# Substitutions in a minibinder against a Rieske domain-containing protein

The target is a Rieske domain-containing protein from Euteleosteomorpha.

Target sequence: MAEEKQPIGGLHFVGRKEELMAAKRSCRTLAGRDVLIISHQGGFYAIDSYCYHAGGDLQSGDIEEIGGKLCIICPNHKFKISLVGGEGLYKASAPREEPRPPHAPQWFSKGVKQRVHVVTETAGGDVYVRLSEEARWRESDFYQGEKGEEERAKAAAAEEEKKKKKKEKKGKM

Starting binder: SPEERAERLRQIAHVIDMIRANFEELRQLREQLRQGEDPVETRHNIESTRRQIRSLRKVLRELIAAL

The two are predicted to dock like this:
């Protein structure tokens, strides 16, 4: 009989590898912090569940490679968040140079905005998350606190209202 | 209590940081719009960011008033 390994200090058990892979996205509350665990193409990633911008729920976000980085795209406002570094990415033309030819759009980093966490697997297929202990404040941290929860509720209500409008429009067609 | 006051001050500092971050976001979005990149999405995000700033300012005023 395989025994579940005891947590080692600072590690939070989040599930079995096969279950997390089948779900693709799993939400967990770890020491009071809501974390999204992502299984994608054989990799596991863990990030704060709520988008740094307005607290949108990332669970349903599409995953795409953007600017050479694997990203989750916030479903509310399409903000692009790298899964490895927690960087916000945005699209812009490269800085103008002399002479001034037109420049194709490129992806740039806004810097780290979303807190990311460390995922580890045991040989037996147990998956753990170690919450980031980085002291620097990240915008996604806001949405884990009381006032951030209030702001998240506003974002959820706005998205639900958009879904109702879209459903009514589709049904009238 | 001193602990409740200290927590309130930390909340205030974090809300100020969020407001600052949203103003920087707004600056970047306006540059994207000037360049013509994804104008419908960009205008949506500008509106959302402005709405967020207004909401955060209200939160800040409430936190200060409760101090």
């Amino acid at each position: 009989m395989a025994e579940e390994k005891q947590p080692i200090g600072g590690l939070h058990f989040v599930g079995r590898k096969e279950e997390l892979m089948a779900a693709k996205r799993s939400c967990r509350t770890l020491a009071g912090r809501d974390v999204l665990i992502i299984s994608h193409q054989g990799g596991f990633y863990a990030i704060d569940s709520y988008c740094y911008h307005a607290g949108g729920d990332l669970q349903s976000g599409d995953i795409e490679e953007i600017g050479g980085k694997l990203c989750i795209i916030c479903p509310n406002h399409k903000f692009k968040i790298s899964l490895v570094g927690g960087e916000g990415l945005y699209k812009a033309s490269a800085p103008r140079e002399e002479p001034r030819p037109p420049h194709a759009p490129q992806w740039f980093s806004k810097g780290v905005k979303q807190r990311v966490h460390v995922v580890t697997e045991t040989a037996g297929g147990d998956v753990y998350v170690r919450l980031s202990e980085e002291a620097r404040w990240r915008e996604s941290d806001f949405y884990q606190g009381e006032k951030g929860e209030e702001e998240r509720a506003k974002a959820a209500a706005a998205e639900e209202e958009k879904k109702k409008k879209k459903k009514e429009k589709k049904g009238k067609m | 209590s001193p602990e409740e006051r200290a927590e309130r001050l930390r909340q205030i500092a974090h809300v100020i940081d969020m407001i600052r971050a949203n103003f920087e976001e707004l600056r970047q979005l306006r540059e994207q719009l000037r360049q013509g990149e994804d104008p419908v999405e960009t205008r949506h995000n500008i509106e959302s960011t402005r709405r967020q700033i207004r909401s955060l300012r209200k939160v800040l005023r409430e936190l200060i008033a409760a101090l």

The structures and binding changes here are all computed, not measured in the lab.

## Step 1: Q52E+S55K

Does Q52E+S55K loosen the binder's hold on the target?

Prediction: Yes, greatly. On the binder's second helix, Q52 touches target A54 and hydrogen-bonds to Y143, while binder S55 hydrogen-bonds to target E151 and K154. The variant cannot be placed reliably. New charges may upset these bonds, but neither substitution is tested alone. The starting design remains the parent sequence, the one we build on.

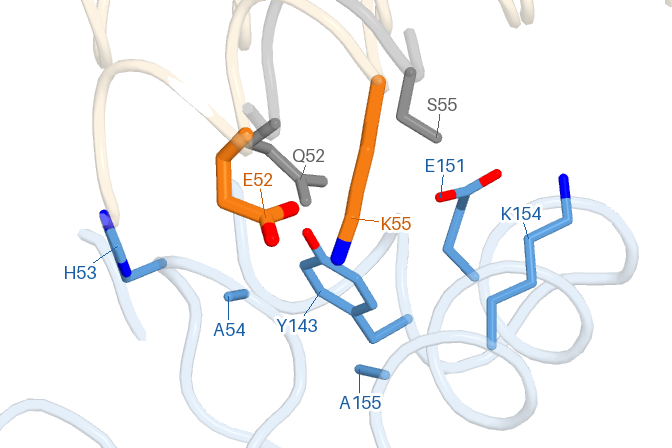
Q52E+S55K near target Y143, E151 and K154, with old side chains gray, new ones orange and target residues blue. These views use one predicted model apiece and draw its polar contacts as dashes; the text goes by what most predictions agree on, which may be fewer bonds.

## Step 2: H14F+V15L

Does H14F+V15L bind better or worse than the parent sequence?

Prediction: Far worse. On the binder's first helix, H14 rests against target W137, and V15 grazes target F142. Larger hydrophobic residues might seem to suit those rings, yet no dependable binding arrangement emerges to show what goes wrong. Both substitutions are dropped.

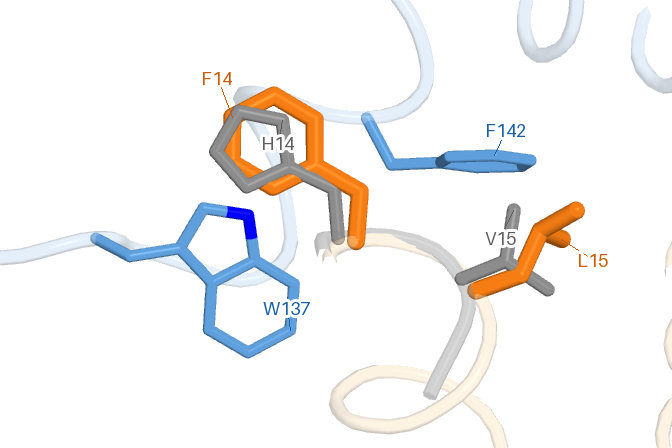
H14F+V15L beside target W137 and F142.

## Step 3: Q35N+V59F

Does binding survive Q35N+V59F intact?

Prediction: No, it weakens. Binder Q35, late in helix 1, hydrogen-bonds to the backbone of target S93, which the shorter asparagine hardly reaches. On helix 2, F59 keeps valine's contact with target K147 and adds F142. The lost bond may outweigh that gain, and the pair is discarded.

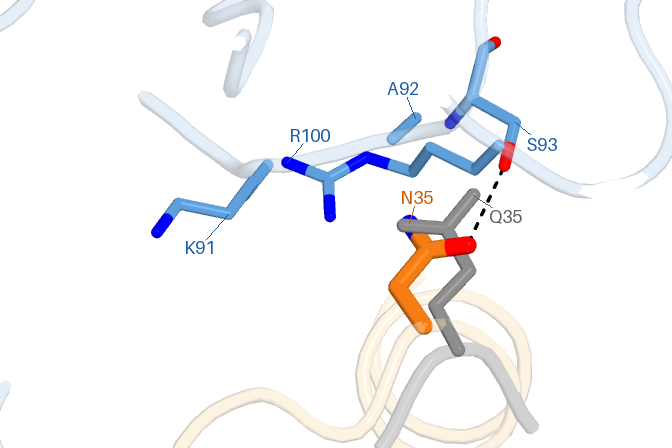
Q35N near target A92 and S93, with the old binder overlaid on the new pose.

## Step 4: Q11N+Q52Y

Is binding preserved in the Q11N+Q52Y variant?

Prediction: No, it is sharply reduced. Binder Q11, in helix 1, has no lasting target contact, whereas Q52 bonds to target Y143. A bulky tyrosine may not fit there, but with paired changes and an uncertain pose, that is conjecture. The parent sequence stays.

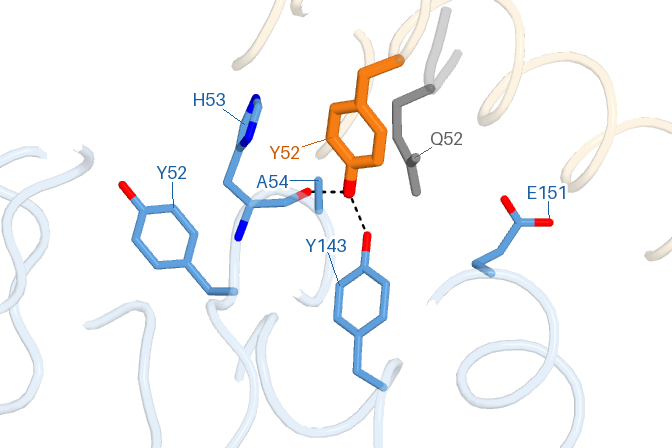
Q52Y among target H53, A54 and Y143.

## Step 5: N22Y

What happens to affinity when N22Y is introduced?

Prediction: It falls. Binder N22, in helix 1, only brushes target H53, while tyrosine lies against it and hydrogen-bonds to its backbone. Other contacts appear too, but binder E25 loses target F79, and binder S55 loses its bond to target K154. Accommodating the ring may shift the interface. N22 stays.

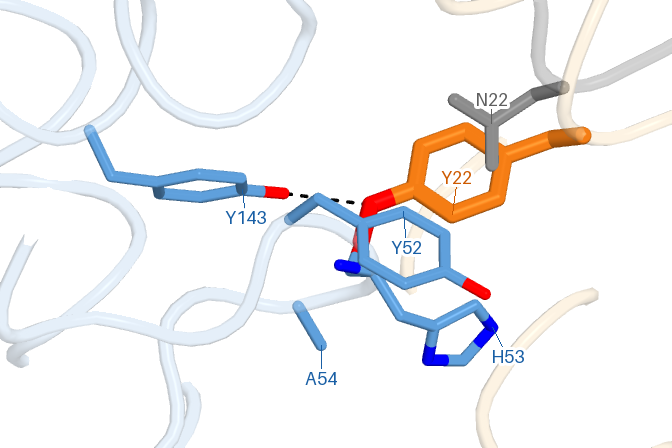
N22Y beside target Y52, H53 and A54.

## Step 6: M18V

Does M18V improve binding?

Prediction: No, it is a regression. From helix 1, binder M18 reaches target W137, E139, F142 and Y143. Valine retains only W137 and F142, suggesting that this largely aromatic patch needs methionine's length and flexibility. M18 stays.

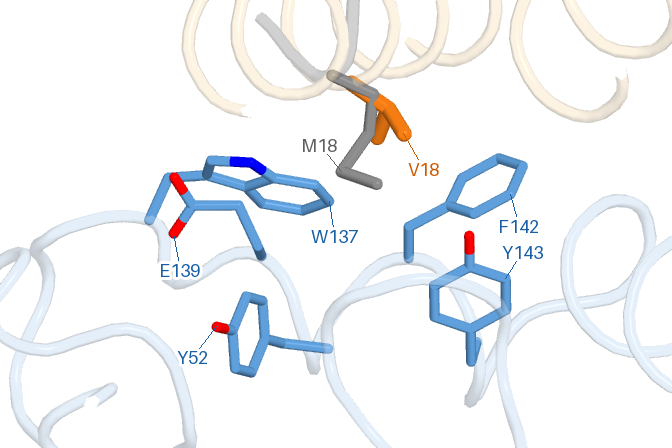
M18V facing target W137, E139, F142 and Y143.

## Step 7: D38M

Does D38M reduce how well the binder holds on?

Prediction: No, the hold is about the same. At this binder loop position, aspartate and methionine both merely skim target K91, which may explain why losing the charge matters little. The substitution is not kept.

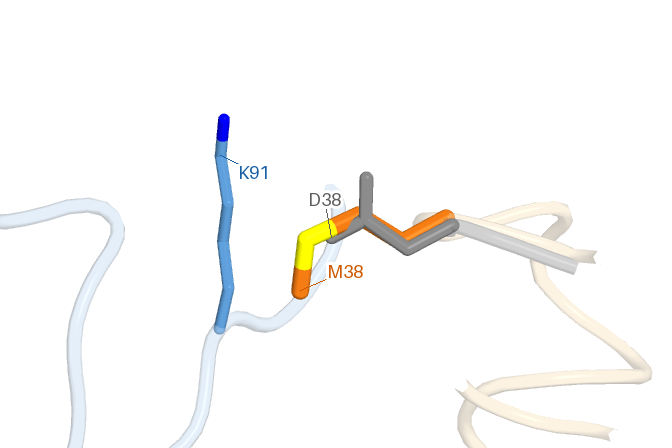
D38M next to target K91.

## Step 8: A21S

Is A21S a better or worse binder than the parent sequence?

Prediction: Better. Binder A21, in helix 1, sits against target E139. Serine preserves that contact and adds a hydrogen bond, its small hydroxyl plausibly suiting the acidic neighbor without crowding it. A21S joins the parent sequence.

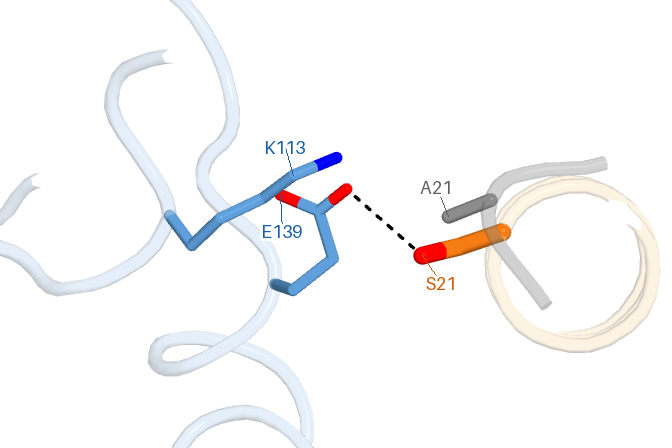
A21S near target K113 and E139.

## Step 9: M18I+N45F

Does binding come through M18I+N45F intact?

Prediction: No, it weakens severely. Binder M18 normally fills the patch around target F142, and N45, on binder helix 2, hydrogen-bonds to the backbone of target H77. Isoleucine has less reach, and phenylalanine's side chain cannot make that bond. Either could contribute, but the variant has no trustworthy pose and is dropped.

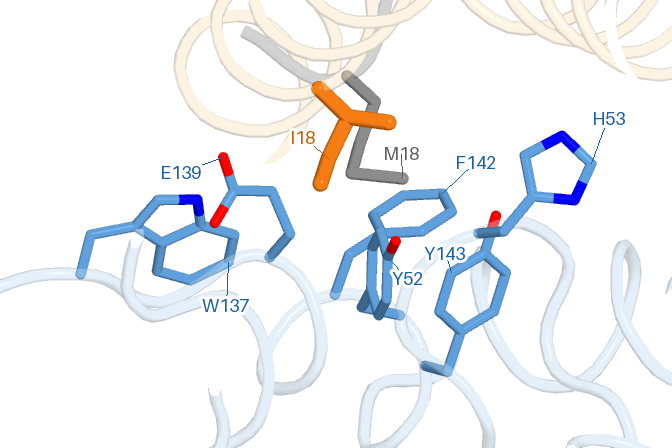
M18I among target W137, E139, F142 and Y143.

## Step 10: S55L

Does the S55L variant preserve binding?

Prediction: No, it is greatly reduced. Leucine cannot replace binder S55's hydrogen bonds to the charged target site at E151 and K154, and the complex becomes uncertain. A need for something small and polar would also fit the result with lysine in step 1. S55 stays.

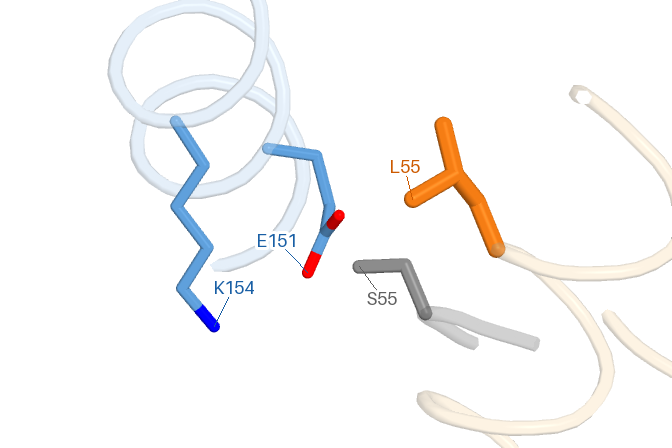
S55L beside target E151 and K154.

## Step 11: S48G

How does affinity respond to S48G?

Prediction: It drops. Binder S48, in helix 2, touches and hydrogen-bonds to target H77. Glycine leaves only faint contact with target H53 and H77, and may destabilize the helix. A new bond from binder H44 to the backbone of target N76 apparently cannot compensate, so S48 remains.

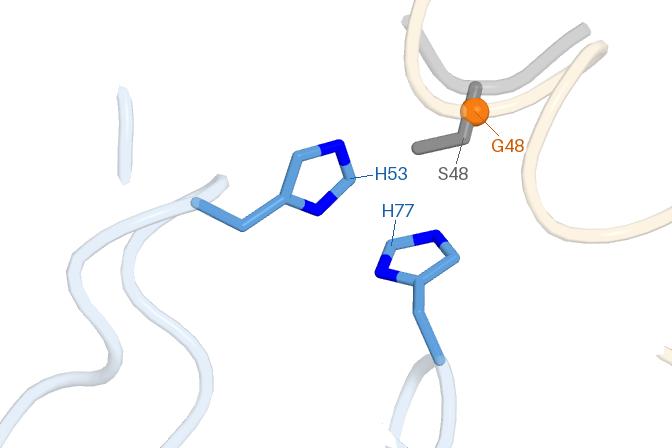
S48G near target H53 and H77.

## Step 12: H14Q

Is H14Q an improvement in binding?

Prediction: Yes. Glutamine makes less contact with target W137 than histidine does, so local packing does not explain the gain. Elsewhere, binder E47 forms a salt bridge with target K162, possibly reflecting a shift in pose. H14Q is carried forward.

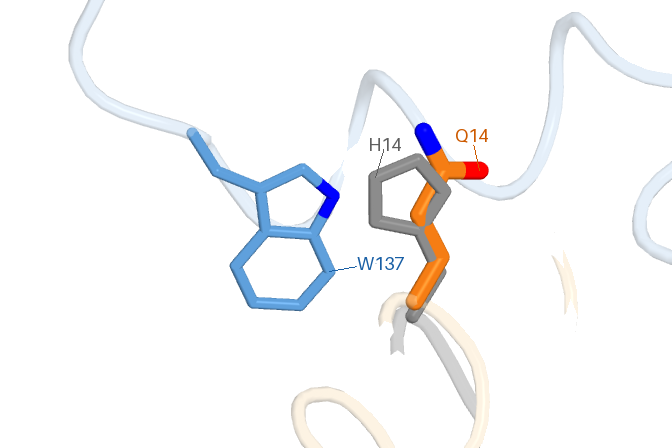
H14Q beside target W137.

## Step 13: E37I+V59L

Does E37I+V59L weaken the binder's grip?

Prediction: No, the grip becomes firmer. In the binder's loop, I37 trades glutamate's hydrogen bond to target S93 for packing against K91 and A92. Binder L59 keeps target K147 and also reaches E151.

Binder Q32 gains a bond to the backbone of target K91 and binder R51 meets target A155, while the E47 salt bridge disappears. Closer packing may explain the gain, though neither substitution can take sole credit. Both enter the parent sequence.

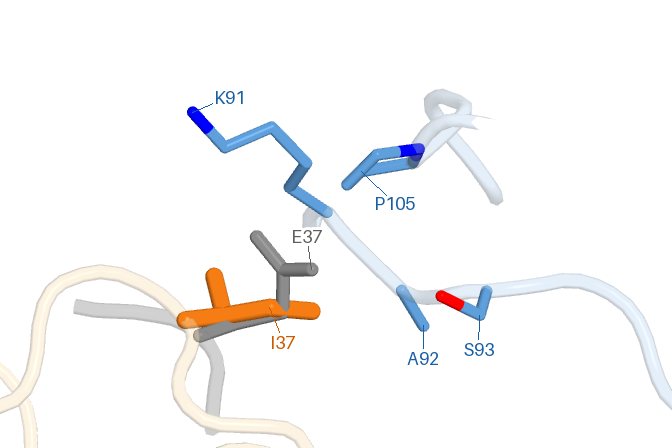
E37I among target K91, A92, S93 and P105.

## Step 14: D17F

Does the D17F variant bind the target more or less tightly than the parent sequence?

Prediction: More tightly. Binder D17, in helix 1, touches only target W137, while phenylalanine extends across W137, R138 and E139. Binder A13 and Q14 also settle against target W137 as M18 leaves it, and Q14 reaches target F142. Broader packing probably helps, as might removing a negative charge near E139. D17F is kept.

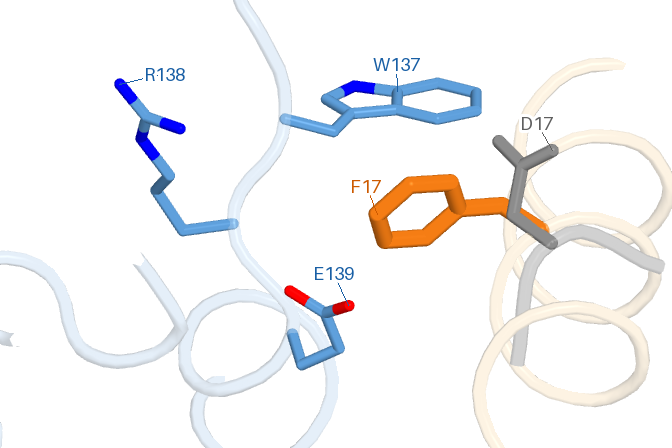
D17F alongside target W137, R138 and E139.

## Step 15: S48V

Does binding survive S48V?

Prediction: Yes, essentially intact. Valine gives up serine's hydrogen bond but nestles against target H53 and H77. Some contacts elsewhere vanish, including binder Q52's bond to target Y143. Given the glycine result, having a side chain here may matter more than its polarity. With no clear gain, S48 stays.

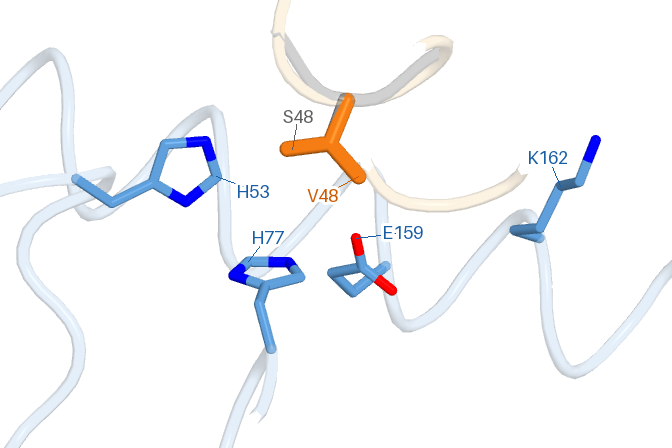
S48V facing target H53 and H77.

## Step 16: N45Q

Is binding preserved with N45Q?

Prediction: Yes, it is roughly unchanged. The longer amide still hydrogen-bonds to the backbone of target H77 and touches F79, which probably explains the tolerance. It adds packing against H77, but binder H44 loses that contact, and binder Q32 loses target Y90 and K91. The parent sequence keeps N45.

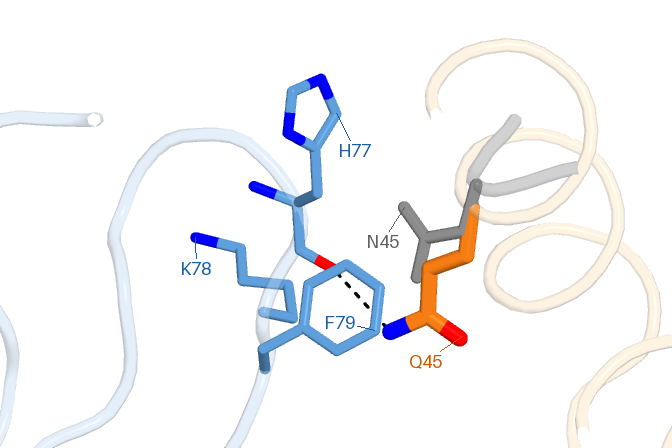
N45Q beside target H77, K78 and F79.

## Step 17: Q14R+F17S

What does Q14R+F17S do to affinity?

Prediction: Affinity falls. Binder R14 loses glutamine's contact with target F142 and scarcely meets W137. Binder S17 keeps target W137 but, lacking the ring, loses R138 and E139. Thinner coverage of this patch is a likely cause, though the two effects cannot be separated. Neither is kept.

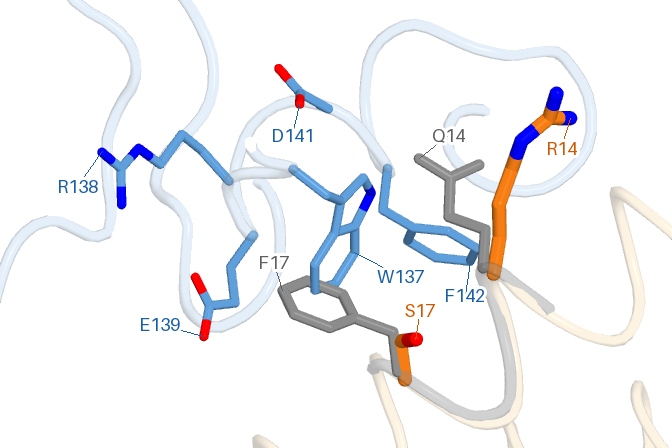
Q14R+F17S near target W137, R138, E139 and F142.

## The resulting design

The best design carries H14Q+D17F+A21S+E37I+V59L. It is predicted to bind far better than the starting binder, with a confidently modelled interface.

Final sequence: SPEERAERLRQIAQVIFMIRSNFEELRQLREQLRQGIDPVETRHNIESTRRQIRSLRKLLRELIAAL

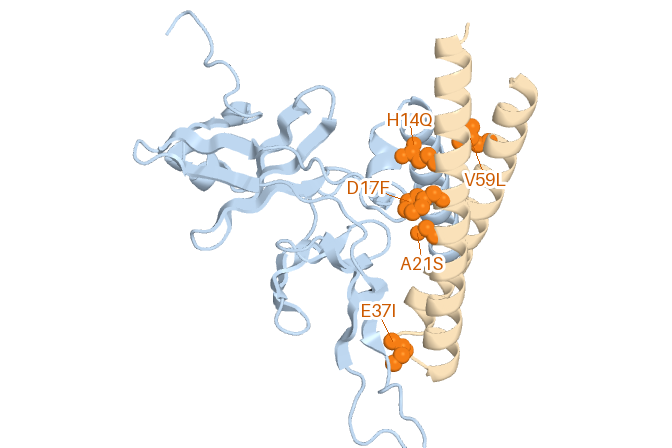
The final complex, with the target pale blue, the binder pale orange and substituted side chains as orange spheres.

## What this target wants from a binder

On binder helix 1, the predictions favor covering the target's W137 to Y143 patch with an aromatic ring at 17, a long, flexible methionine at 18 and glutamine at 14, plus a small hydroxyl at 21 for target E139. Farther along, binder E25 pairs with target K110, and the long amides of binder Q32 and Q35 reach the target backbone. Isoleucine at loop position 37 and leucine at 59 are favored as a pair.

On helix 2, the predictions favor an amide at 45 for the backbone of target H77, serine or valine at 48, glutamine at 52 for target Y143, and serine at 55 for target E151. Binder E41 pairs with target K80, though, like E25 and Q32, it is never varied.

The predictions argue against valine at 18, tyrosine at 22, glycine at 48 and especially leucine at 55. Variants with charge at 52 and 55, or phenylalanine or tyrosine at 14, 45 or 52, also fare very poorly, although that evidence comes only from paired substitutions.